The starting design is an antibody Fv modelled against a peptidoglycan-binding domain-containing protein from Azospirillum. Its heavy chain (HC) lays a long CDR-H3 along a target helix, while its light chain (LC) meets the loop that follows. Everything said here about structures and binding comes from computational predictions, not measurements.

Target sequence: MWQPTSNPSPQPQAVVAPDGDDADRIRQIQAIVGVPQDGHYGPVTHAAVVSWQGAHFLRADGIVGPITAKAMGLR

Starting design: VH: QVHLVQSGSELKKPGASVKVSCKASGYTFTRFSIKWVRQAPGQGLEWMGWIFPGTGATAYAQGFTGRFVFSLDTSVDTAFLEISSLKTEDTGIYYCATMLYKINYVEAELEGVLDVWGRGTLVTVSS VL: QSVLTQPPSASGTPGQSVNISCSGSSSNIGGLDVYWYQQLPGTAPKLLIYRNNQRPSGVPDRFSGSKSDTSASLAISGLRSEDEADYYCATGADSRPIDLFGGGTKLTVL

Co-folded model of the target and the binder:
């Protein structure tokens, strides 16, 4: 048996970035949620995504995963 | 001042179509979704779905995926609900609504929301 | 059918408190934010509570919201005759980006 006998615990995250992001996709998200389009998924973008998700009654986790991306009209 | 102004009452026969308008003013139309809600006489609220003017994306609640179509004319900041093949059970008041939010850029948090509803459009479908 | 269950009616006397319950599941209230709406007779609905317990500007602090596990509650303290209205909870479903309304509660102030 390699490594510890239990799974590592998930680390708490203050801000969660979308998987596979690049700056252009982040700017698309920022335009949709109405914040400066600097290509940086920071705390302001996270708060806006949470708010956008809440207004669309999605899970308001600040993550633009497949469900949120589809709701936003992103590929 | 943020307003949603809806078109007037409609009296229709079964089988006809109706198109309800919802004109927005006082905010950037493409930033916030228009939600549609139905209320049959003496009944509760039913969430029909929404359209997001920023991308044209739509979502329809179960039961509203057929004869109900959301659309936009962004040149005049107006959303539309079209109902085809009207049935008597489509009789009710149809509301449009939006929820505006503002983010505090310094504190990186939600400052607040503003909930805005149209006055409703009565659609009556009777033989 | 509604997946959010509210009592069909509630009542109280002026100055007292009332709670209106909203029962759901892990796929809605358990994982999603809860909203509360007031509908006065003959008018459009009005948002009272967003994000489980937040009030929009202009909503008095005698209205408060809470949730625990798969249930939510709207508390109204210091009841007034103008509080006589229908009250709806709302949230989305876990697998869909669509908001759901509870069946509504008619509040009578005696």
């Amino acid at each position: 048996m390699w490594q510890p006998t239990s799974n590592p615990s998930p680390q708490p995250q203050a801000v969660v970035a979308p998987d596979g992001d690049d700056a252009d996709r982040i700017r698309q998200i920022q335009a949709i949620v109405g914040v400066p389009q600097d290509g940086h998924y920071g705390p302001v973008t996270h708060a806006a995504v949470v708010s956008w998700q809440g207004a669309h009654f999605l899970r308001a986790d600040g993550i633009v995963g497949p469900i949120t991306a589809k709701a936003m009209g992103l590929r | 001042q943020v307003h949603l102004v809806q078109s007037g009452s409609e009296l229709k026969k079964p089988g006809a179509s109706v198109k309800v308008s919802c004109k927005a003013s006082g905010y950037t139309f493409t930033r916030f979704s228009i939600k549609w809600v139905r209320q049959a006489p003496g009944q509760g609220l039913e969430w029909m779905g929404w359209i997001f003017p920023g991308t044209g994306a739509t979502a329809y609640a179960q039961g509203f995926t057929g004869r109900f179509v959301f659309s936009l004319d962004t040149s005049v900041d107006t959303a539309f609900l079209e109902i085809s093949s009207l049935k008597t059970e489509d009789t009710g008041i149809y509301y449009c609504a939006t929820m505006l939010y503002k983010i505090n850029y310094v504190e990186a948090e939600l400052e607040g929301v503003l909930d805005v509803w149209g006055r409703g459009t009565l659609v009556t479908v009777s033989s | 059918q509604s997946v959010l269950t509210q009592p069909p009616s509630a009542s109280g006397t002026p100055g007292q408190s009332v709670n209106i319950s909203c029962s759901g599941s892990s796929s809605n209230i358990g994982g999603l934010d809860v909203y509360w709406y007031q509908q006065l007779p003959g008018t459009a609905p009005k948002l009272l509570i967003y994000r489980n317990n937040q009030r929009p500007s202009g909503v008095p602090d005698r209205f408060s919201g809470s949730k625990s596990d798969t249930s939510a509650s709207l508390a109204i303290s210091g009841l007034r005759s103008e509080d006589e209205a229908d009250y709806y909870c709302a949230t989305g479903a876990d697998s869909r980006p669509i908001d759901l309304f509870g069946g509504g509660t008619k509040l009578t102030v005696l």

Numbering is sequential along each chain. Binder residues carry an HC or LC prefix, and unprefixed residues belong to the target.

CDR-H3 covers V33 to P36 and the helix face from P43 to A55. CDR-H2 rests against I32, W52, H56, A71 and M72, and HC S33 hydrogen-bonds to H56. Both chains surround F57, and LC D94 forms a salt bridge with R59. Each candidate is made from, and compared with, the best design so far, called the parent.

## Candidate 1

HC E109F/LC T91V replaces polar residues that only graze A47 and F57, respectively. The predicted effect is strongly negative. No reliable pose emerges, and such faint original contacts do not explain the loss.

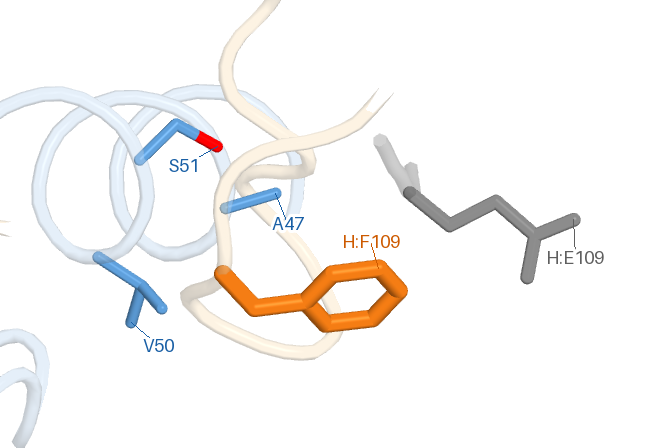
HC E109F overlaid on the parent's pose near A47, V50 and S51, with the old side chain gray, the new one orange and target residues blue. Each close-up shows one of several predicted models, with close polar atoms joined by dashes; the text goes by what most predictions agree on, which may be fewer bonds.

## Candidate 2

HC Y101F/LC D99K removes a hydroxyl and reverses a charge. HC Y101 hydrogen-bonds to the V33 backbone and lies against S51 and W52, while LC D99 contacts F57.

The modelled interaction gets stronger, and this becomes the parent. HC F101 keeps the ring contacts without the hydrogen bond, LC K99 still meets F57, and HC M99 leaves A55. The hydroxyl seems dispensable, though neither mutation can be credited alone.

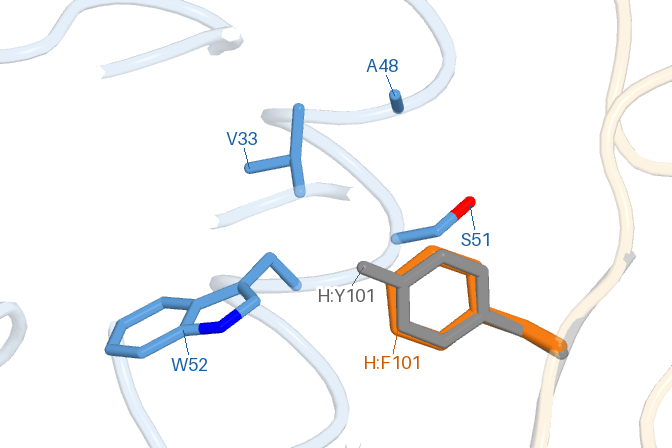
HC Y101F with V33, A48, S51 and W52.

## Candidate 3

This candidate combines HC I103R with LC G31A/R96H/I98L. HC I103 sits on A47 and A48, the LC G31 backbone hydrogen-bonds to R59, and the other two brush F57.

The modelled interaction gets much weaker, with no dependable pose. Arginine may suit the small nonpolar alanine patch poorly, but the LC mutations could also be responsible.

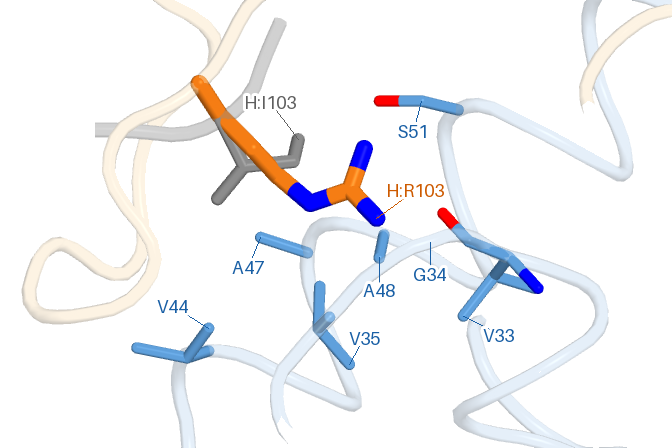
HC I103R overlaid on the parent's pose near V44, A47, A48 and S51.

## Candidate 4

HC S33K/LC D33N changes the serine bonded to H56 and an aspartate lightly touching A60. The predicted effect is large and negative, leaving the binder's placement uncertain. Lysine is plausibly too long for the space beside H56.

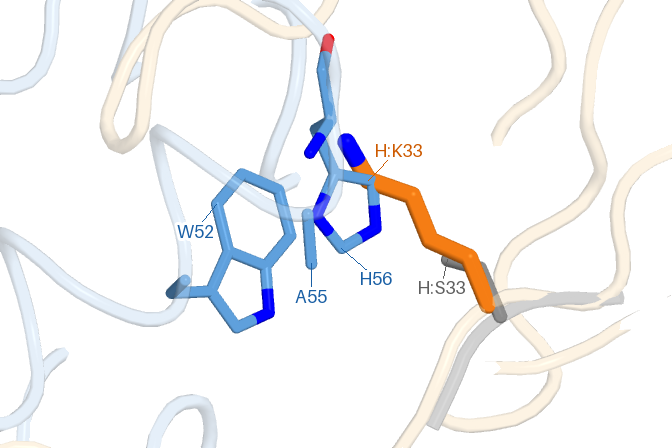
HC S33K overlaid on the parent's pose beside W52, A55 and H56.

## Candidate 5

In LC Y35V/K99M, the outgoing tyrosine hydrogen-bonds to the G54 backbone and the lysine leans on F57. A much weaker modelled interaction follows, without a trustworthy pose. Valine has neither the reach nor the hydroxyl to make that bond, which may contribute.

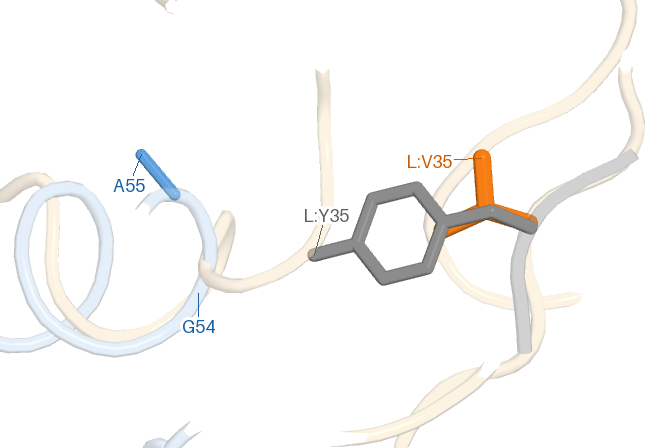
LC Y35V overlaid on the parent's pose beside G54 and A55.

## Candidate 6

HC I103P/Y105V alters CDR-H3, where the isoleucine covers A47 and A48. The tyrosine hydrogen-bonds to the G34 backbone and spans V35, P36 and V44.

The predicted effect is strongly negative. Proline retains both alanine contacts, but valine reaches only V44. HC A108 leaves P43 and V44, and S51 loses its bond to LC R51 while gaining contact with HC L110. Both new residues restrict the backbone, so they may reshape the loop.

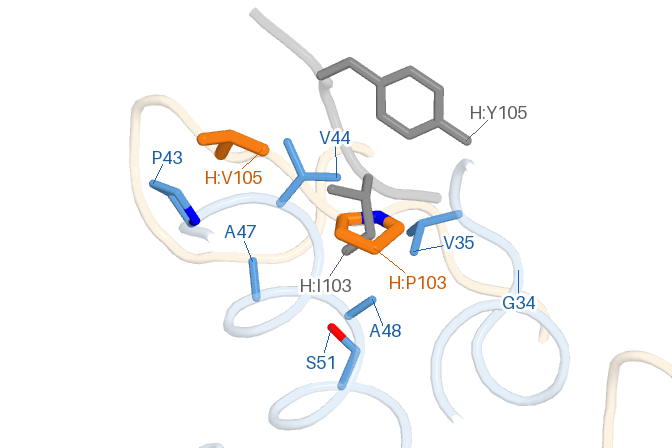
HC I103P/Y105V with G34, V35, P43, V44, A47 and A48.

## Candidate 7

HC S33G/LC L32I replaces the serine at H56 and a leucine resting on R59. The modelled interaction weakens sharply. Glycine scarcely meets H56, and isoleucine only skims F57, L58 and R59. HC M99 regains A55, but LC R51 loses its bond to S51. Loosening contacts on both chains probably accounts for the drop.

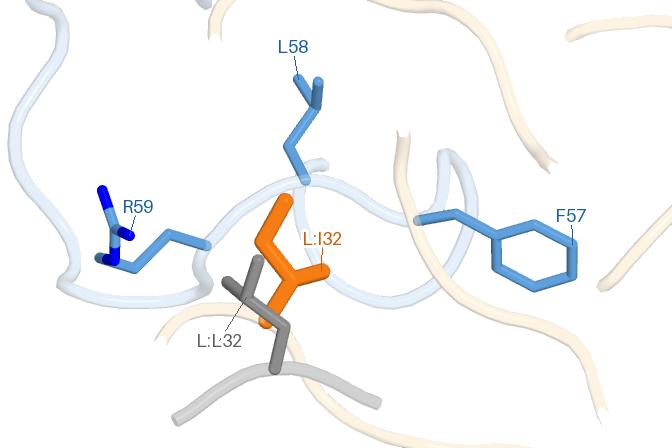
LC L32I with F57, L58 and R59.

## Candidate 8

HC A57G/Y105F comes with LC G31M/R51Q. HC A57 grazes K70 to G73, while HC Y105, LC G31 and LC R51 hydrogen-bond to G34, R59 and S51, respectively.

The predicted effect is negative. HC F105 still covers V35, P36 and V44, LC M31 lies against R59, and HC G57 brushes A71, but LC Q51 finds no steady partner. The hydrogen bonds are gone, which may matter collectively.

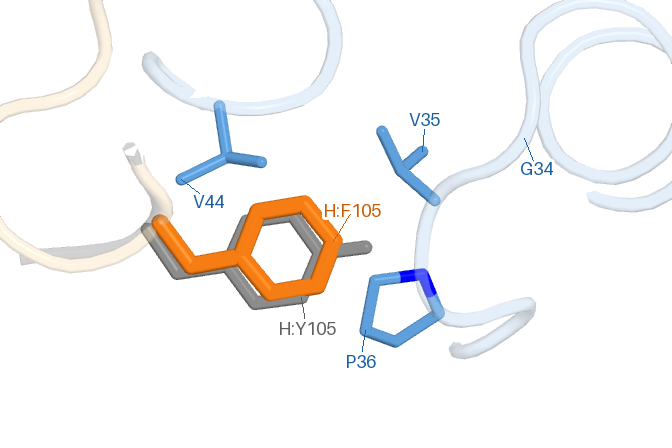
HC Y105F with G34, V35, P36 and V44.

## Candidate 9

The mutations are HC R31F/F52Y/F101Q/Y105I. In the parent, HC R31 touches G34, HC F52 meets I32 and W52, HC F101 covers S51 and W52, and HC Y105 spans G34 to P36 and V44.

The modelled interaction is much weaker, despite new hydrogen bonds from HC Y52 to the I32 backbone and HC Q101 to S51. The glutamine misses W52, HC I105 keeps only V44, and HC I103 leaves A47. Added polar contacts apparently cannot make up for the lost packing.

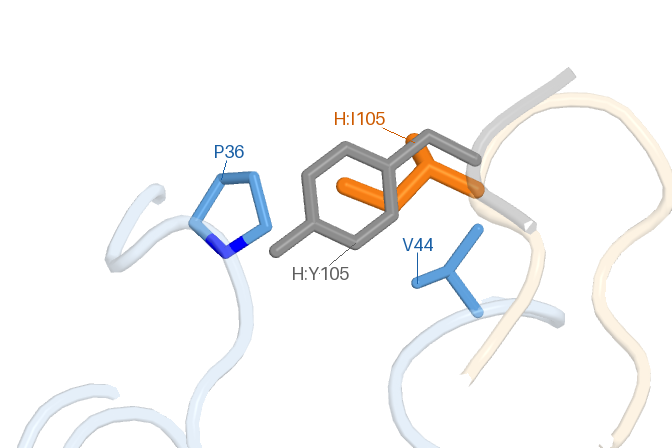
HC Y105I near P36 and V44, with the parent overlaid on the new pose.

## Candidate 10

HC S33T/Y105W enlarges the residues that hydrogen-bond to H56 and G34. Here the predicted effect is negative. Threonine preserves the H56 contacts. Tryptophan keeps V35, P36 and V44 and adds N7, but drops the G34 bond. With so much retained, the contacts offer no clear cause.

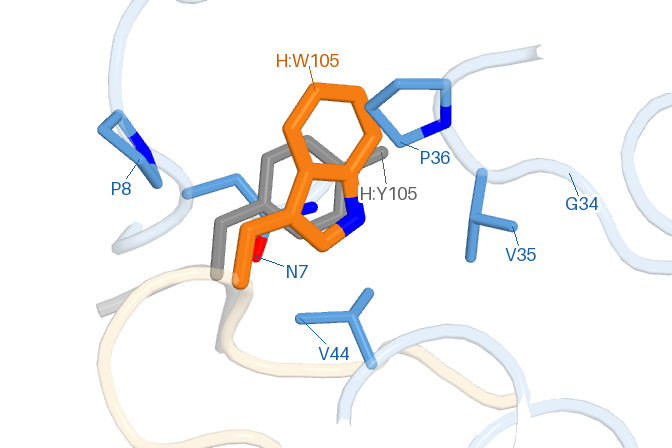
HC Y105W near N7, G34, V35, P36 and V44, with the parent overlaid on the new pose.

## Candidate 11

HC S33A/LC R51K replaces the hydrogen-bond partners of H56 and S51. The modelled interaction gets far weaker, and no pose can be assigned confidently. Alanine lacks a hydroxyl to offer H56, a plausible cost that cannot be separated from the lysine's effect.

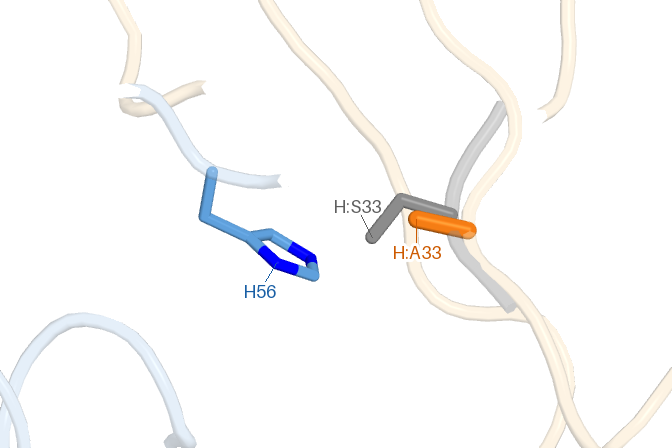
HC S33A overlaid on the parent's pose beside H56.

## Candidate 12

HC Y105L joins LC P97I/I98V/K99E. The tyrosine contacts G34 to P36 and V44, LC P97 rests on L58, LC I98 grazes F57, and LC K99 lies against it.

The predicted effect is positive, making this the parent. In a shifted pose, HC L105 keeps only P36, while LC I97 extends from L58 to K70 and A71. LC V98 and LC E99 meet F57 much as their predecessors do, HC M99 regains A55, and LC L32 regains L58. Broader nonpolar contact may outweigh what the tyrosine provides, though no mutation is isolated.

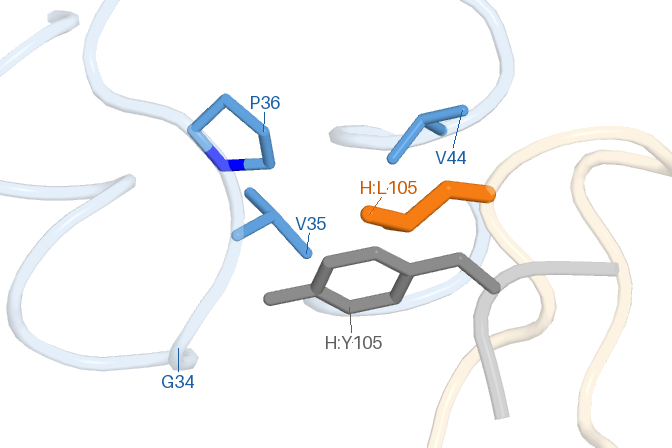
HC Y105L with G34, V35, P36 and V44.

## Candidate 13

HC F101G/L105F removes the ring on S51 and W52 and puts one in place of the leucine on P36. The modelled interaction becomes much weaker. The binder adopts a different pose, where glycine makes no lasting contact and HC F105 just reaches G34. Losing the ring against W52 is a likely cause, consistent with candidate 9.

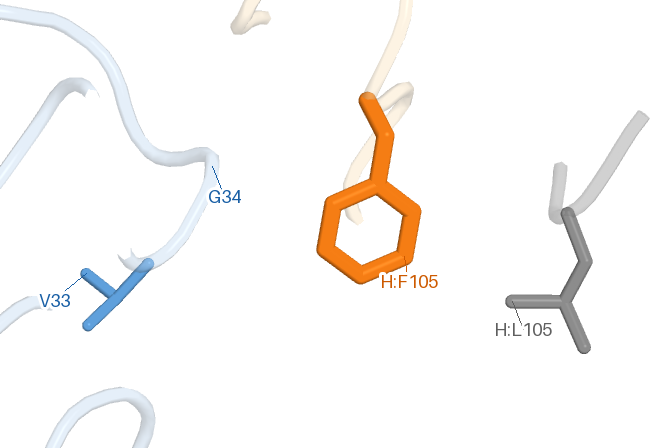
HC L105F near V33 and G34, with the parent overlaid on the new pose.

## Candidate 14

LC L32N/E99Q substitutes amides for the leucine on L58 and R59 and the glutamate on F57. Its predicted effect is negative. Glutamine keeps F57, but asparagine trades the leucine's packing for a hydrogen bond to the R59 backbone, and LC G31 loses its own bond to R59. This suggests that a nonpolar side chain fits LC 32 better.

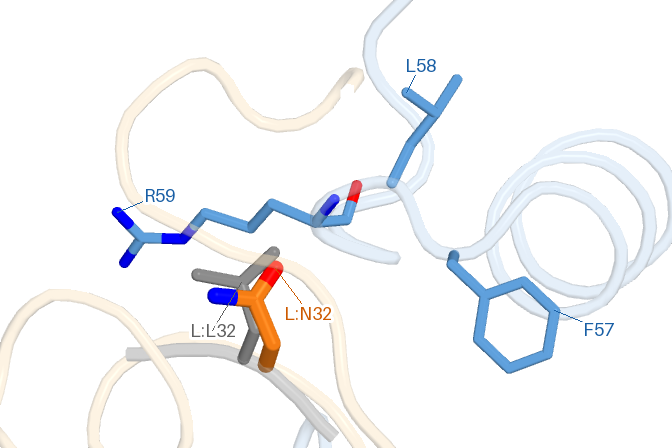
LC L32N with F57, L58 and R59.

## Candidate 15

HC L110E/LC L32F changes one leucine that skims S51 and another that covers L58 and R59. The modelled interaction is essentially unchanged, so the parent stays.

The pose shifts, with LC F32 keeping both contacts and HC E110 bonding to S51 in place of LC R51. HC F101 gains A55 as LC I97 loses A71. These exchanges may roughly cancel.

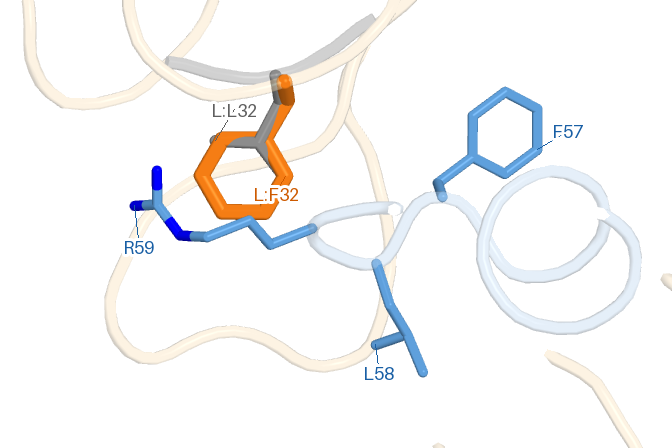
LC L32F with F57, L58 and R59.

## Candidate 16

LC A93K/R96D changes an alanine with no stable target contact and an arginine that brushes L58. The modelled interaction strengthens, and both mutations enter the parent.

LC K93 lightly touches F57, and LC D96 grazes L58 and I67. LC A90 now meets F57, while LC R51 loses its S51 bond. Such light contacts explain little, though the rearranged charges might help CDR-L3 settle around F57.

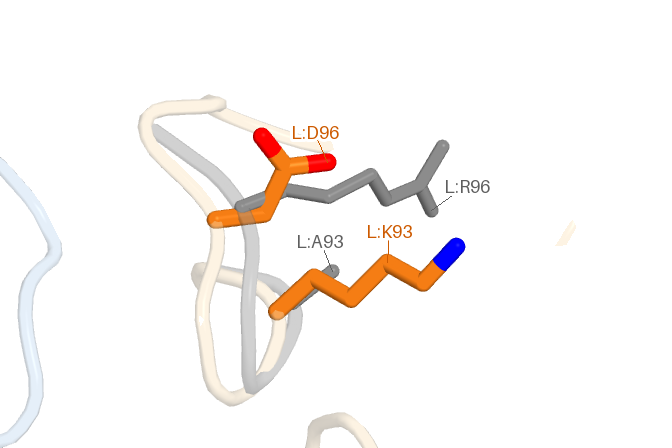
LC A93K/R96D, with no target residue close enough to draw.

## Candidate 17

HC T55V/LC G31N replaces a threonine that sits against I32 and M72 and hydrogen-bonds to the M72 backbone, along with the glycine whose backbone bonds to R59.

The predicted effect is negative. Valine only grazes I32 and M72, and asparagine rests on R59 without the bond. Since valine resembles threonine in shape, the hydroxyl may be what holds this part of CDR-H2 close, although either mutation could cause the decline.

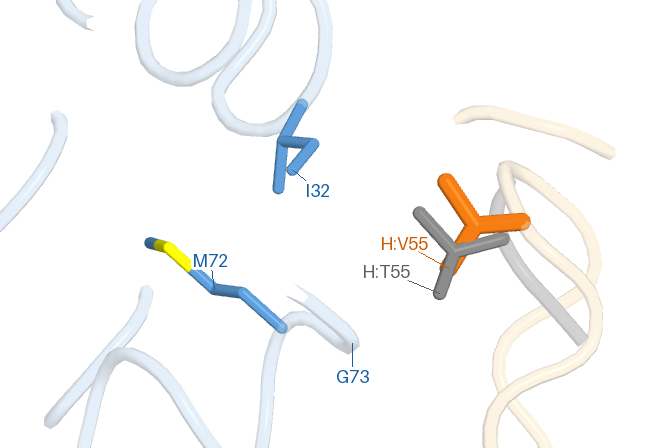
HC T55V with I32, M72 and G73.

## The final design

Candidate 16 is the best overall, carrying HC Y101F/Y105L and LC A93K/R96D/P97I/I98V/D99E relative to the start. Its modelled interaction is much stronger than the starting design's, and its interface is predicted with confidence.

Final sequence: VH: QVHLVQSGSELKKPGASVKVSCKASGYTFTRFSIKWVRQAPGQGLEWMGWIFPGTGATAYAQGFTGRFVFSLDTSVDTAFLEISSLKTEDTGIYYCATMLFKINLVEAELEGVLDVWGRGTLVTVSS VL: QSVLTQPPSASGTPGQSVNISCSGSSSNIGGLDVYWYQQLPGTAPKLLIYRNNQRPSGVPDRFSGSKSDTSASLAISGLRSEDEADYYCATGKDSDIVELFGGGTKLTVL

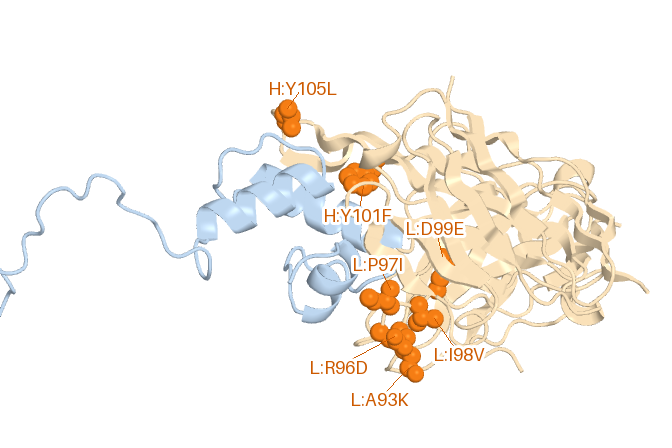
The final complex, with the target pale blue, the binder pale orange and side chains that differ from the start as orange spheres.

## What the predictions favor

Every candidate combines mutations, so preferences at single positions are inferences. Along the central helix, the predictions favor nonpolar packing: an aromatic ring at HC 101 against S51, W52 and A55, and isoleucine at HC 103 over A47 and A48. Leucine at HC 105 is sufficient against P36 alongside the CDR-L3 mutations. On the light chain, they favor leucine or phenylalanine at LC 32 over L58 and R59, and isoleucine at LC 97 reaching K70 and A71. F57 stays surrounded, with either charge accepted at LC 99.

The favored polar contacts are HC S33 to H56, HC T55 to the M72 backbone, LC Y35 to the G54 backbone and the LC G31 backbone to R59. The LC D94 salt bridge is retained but untested, whereas the hydrogen bonds from HC Y101, HC Y105 and LC R51 appear expendable.

The predictions argue against replacing HC S33 or LC G31, stripping the rings from HC 101 or LC 35, placing valine or isoleucine at HC 105, and giving up nonpolar packing to gain a hydrogen bond.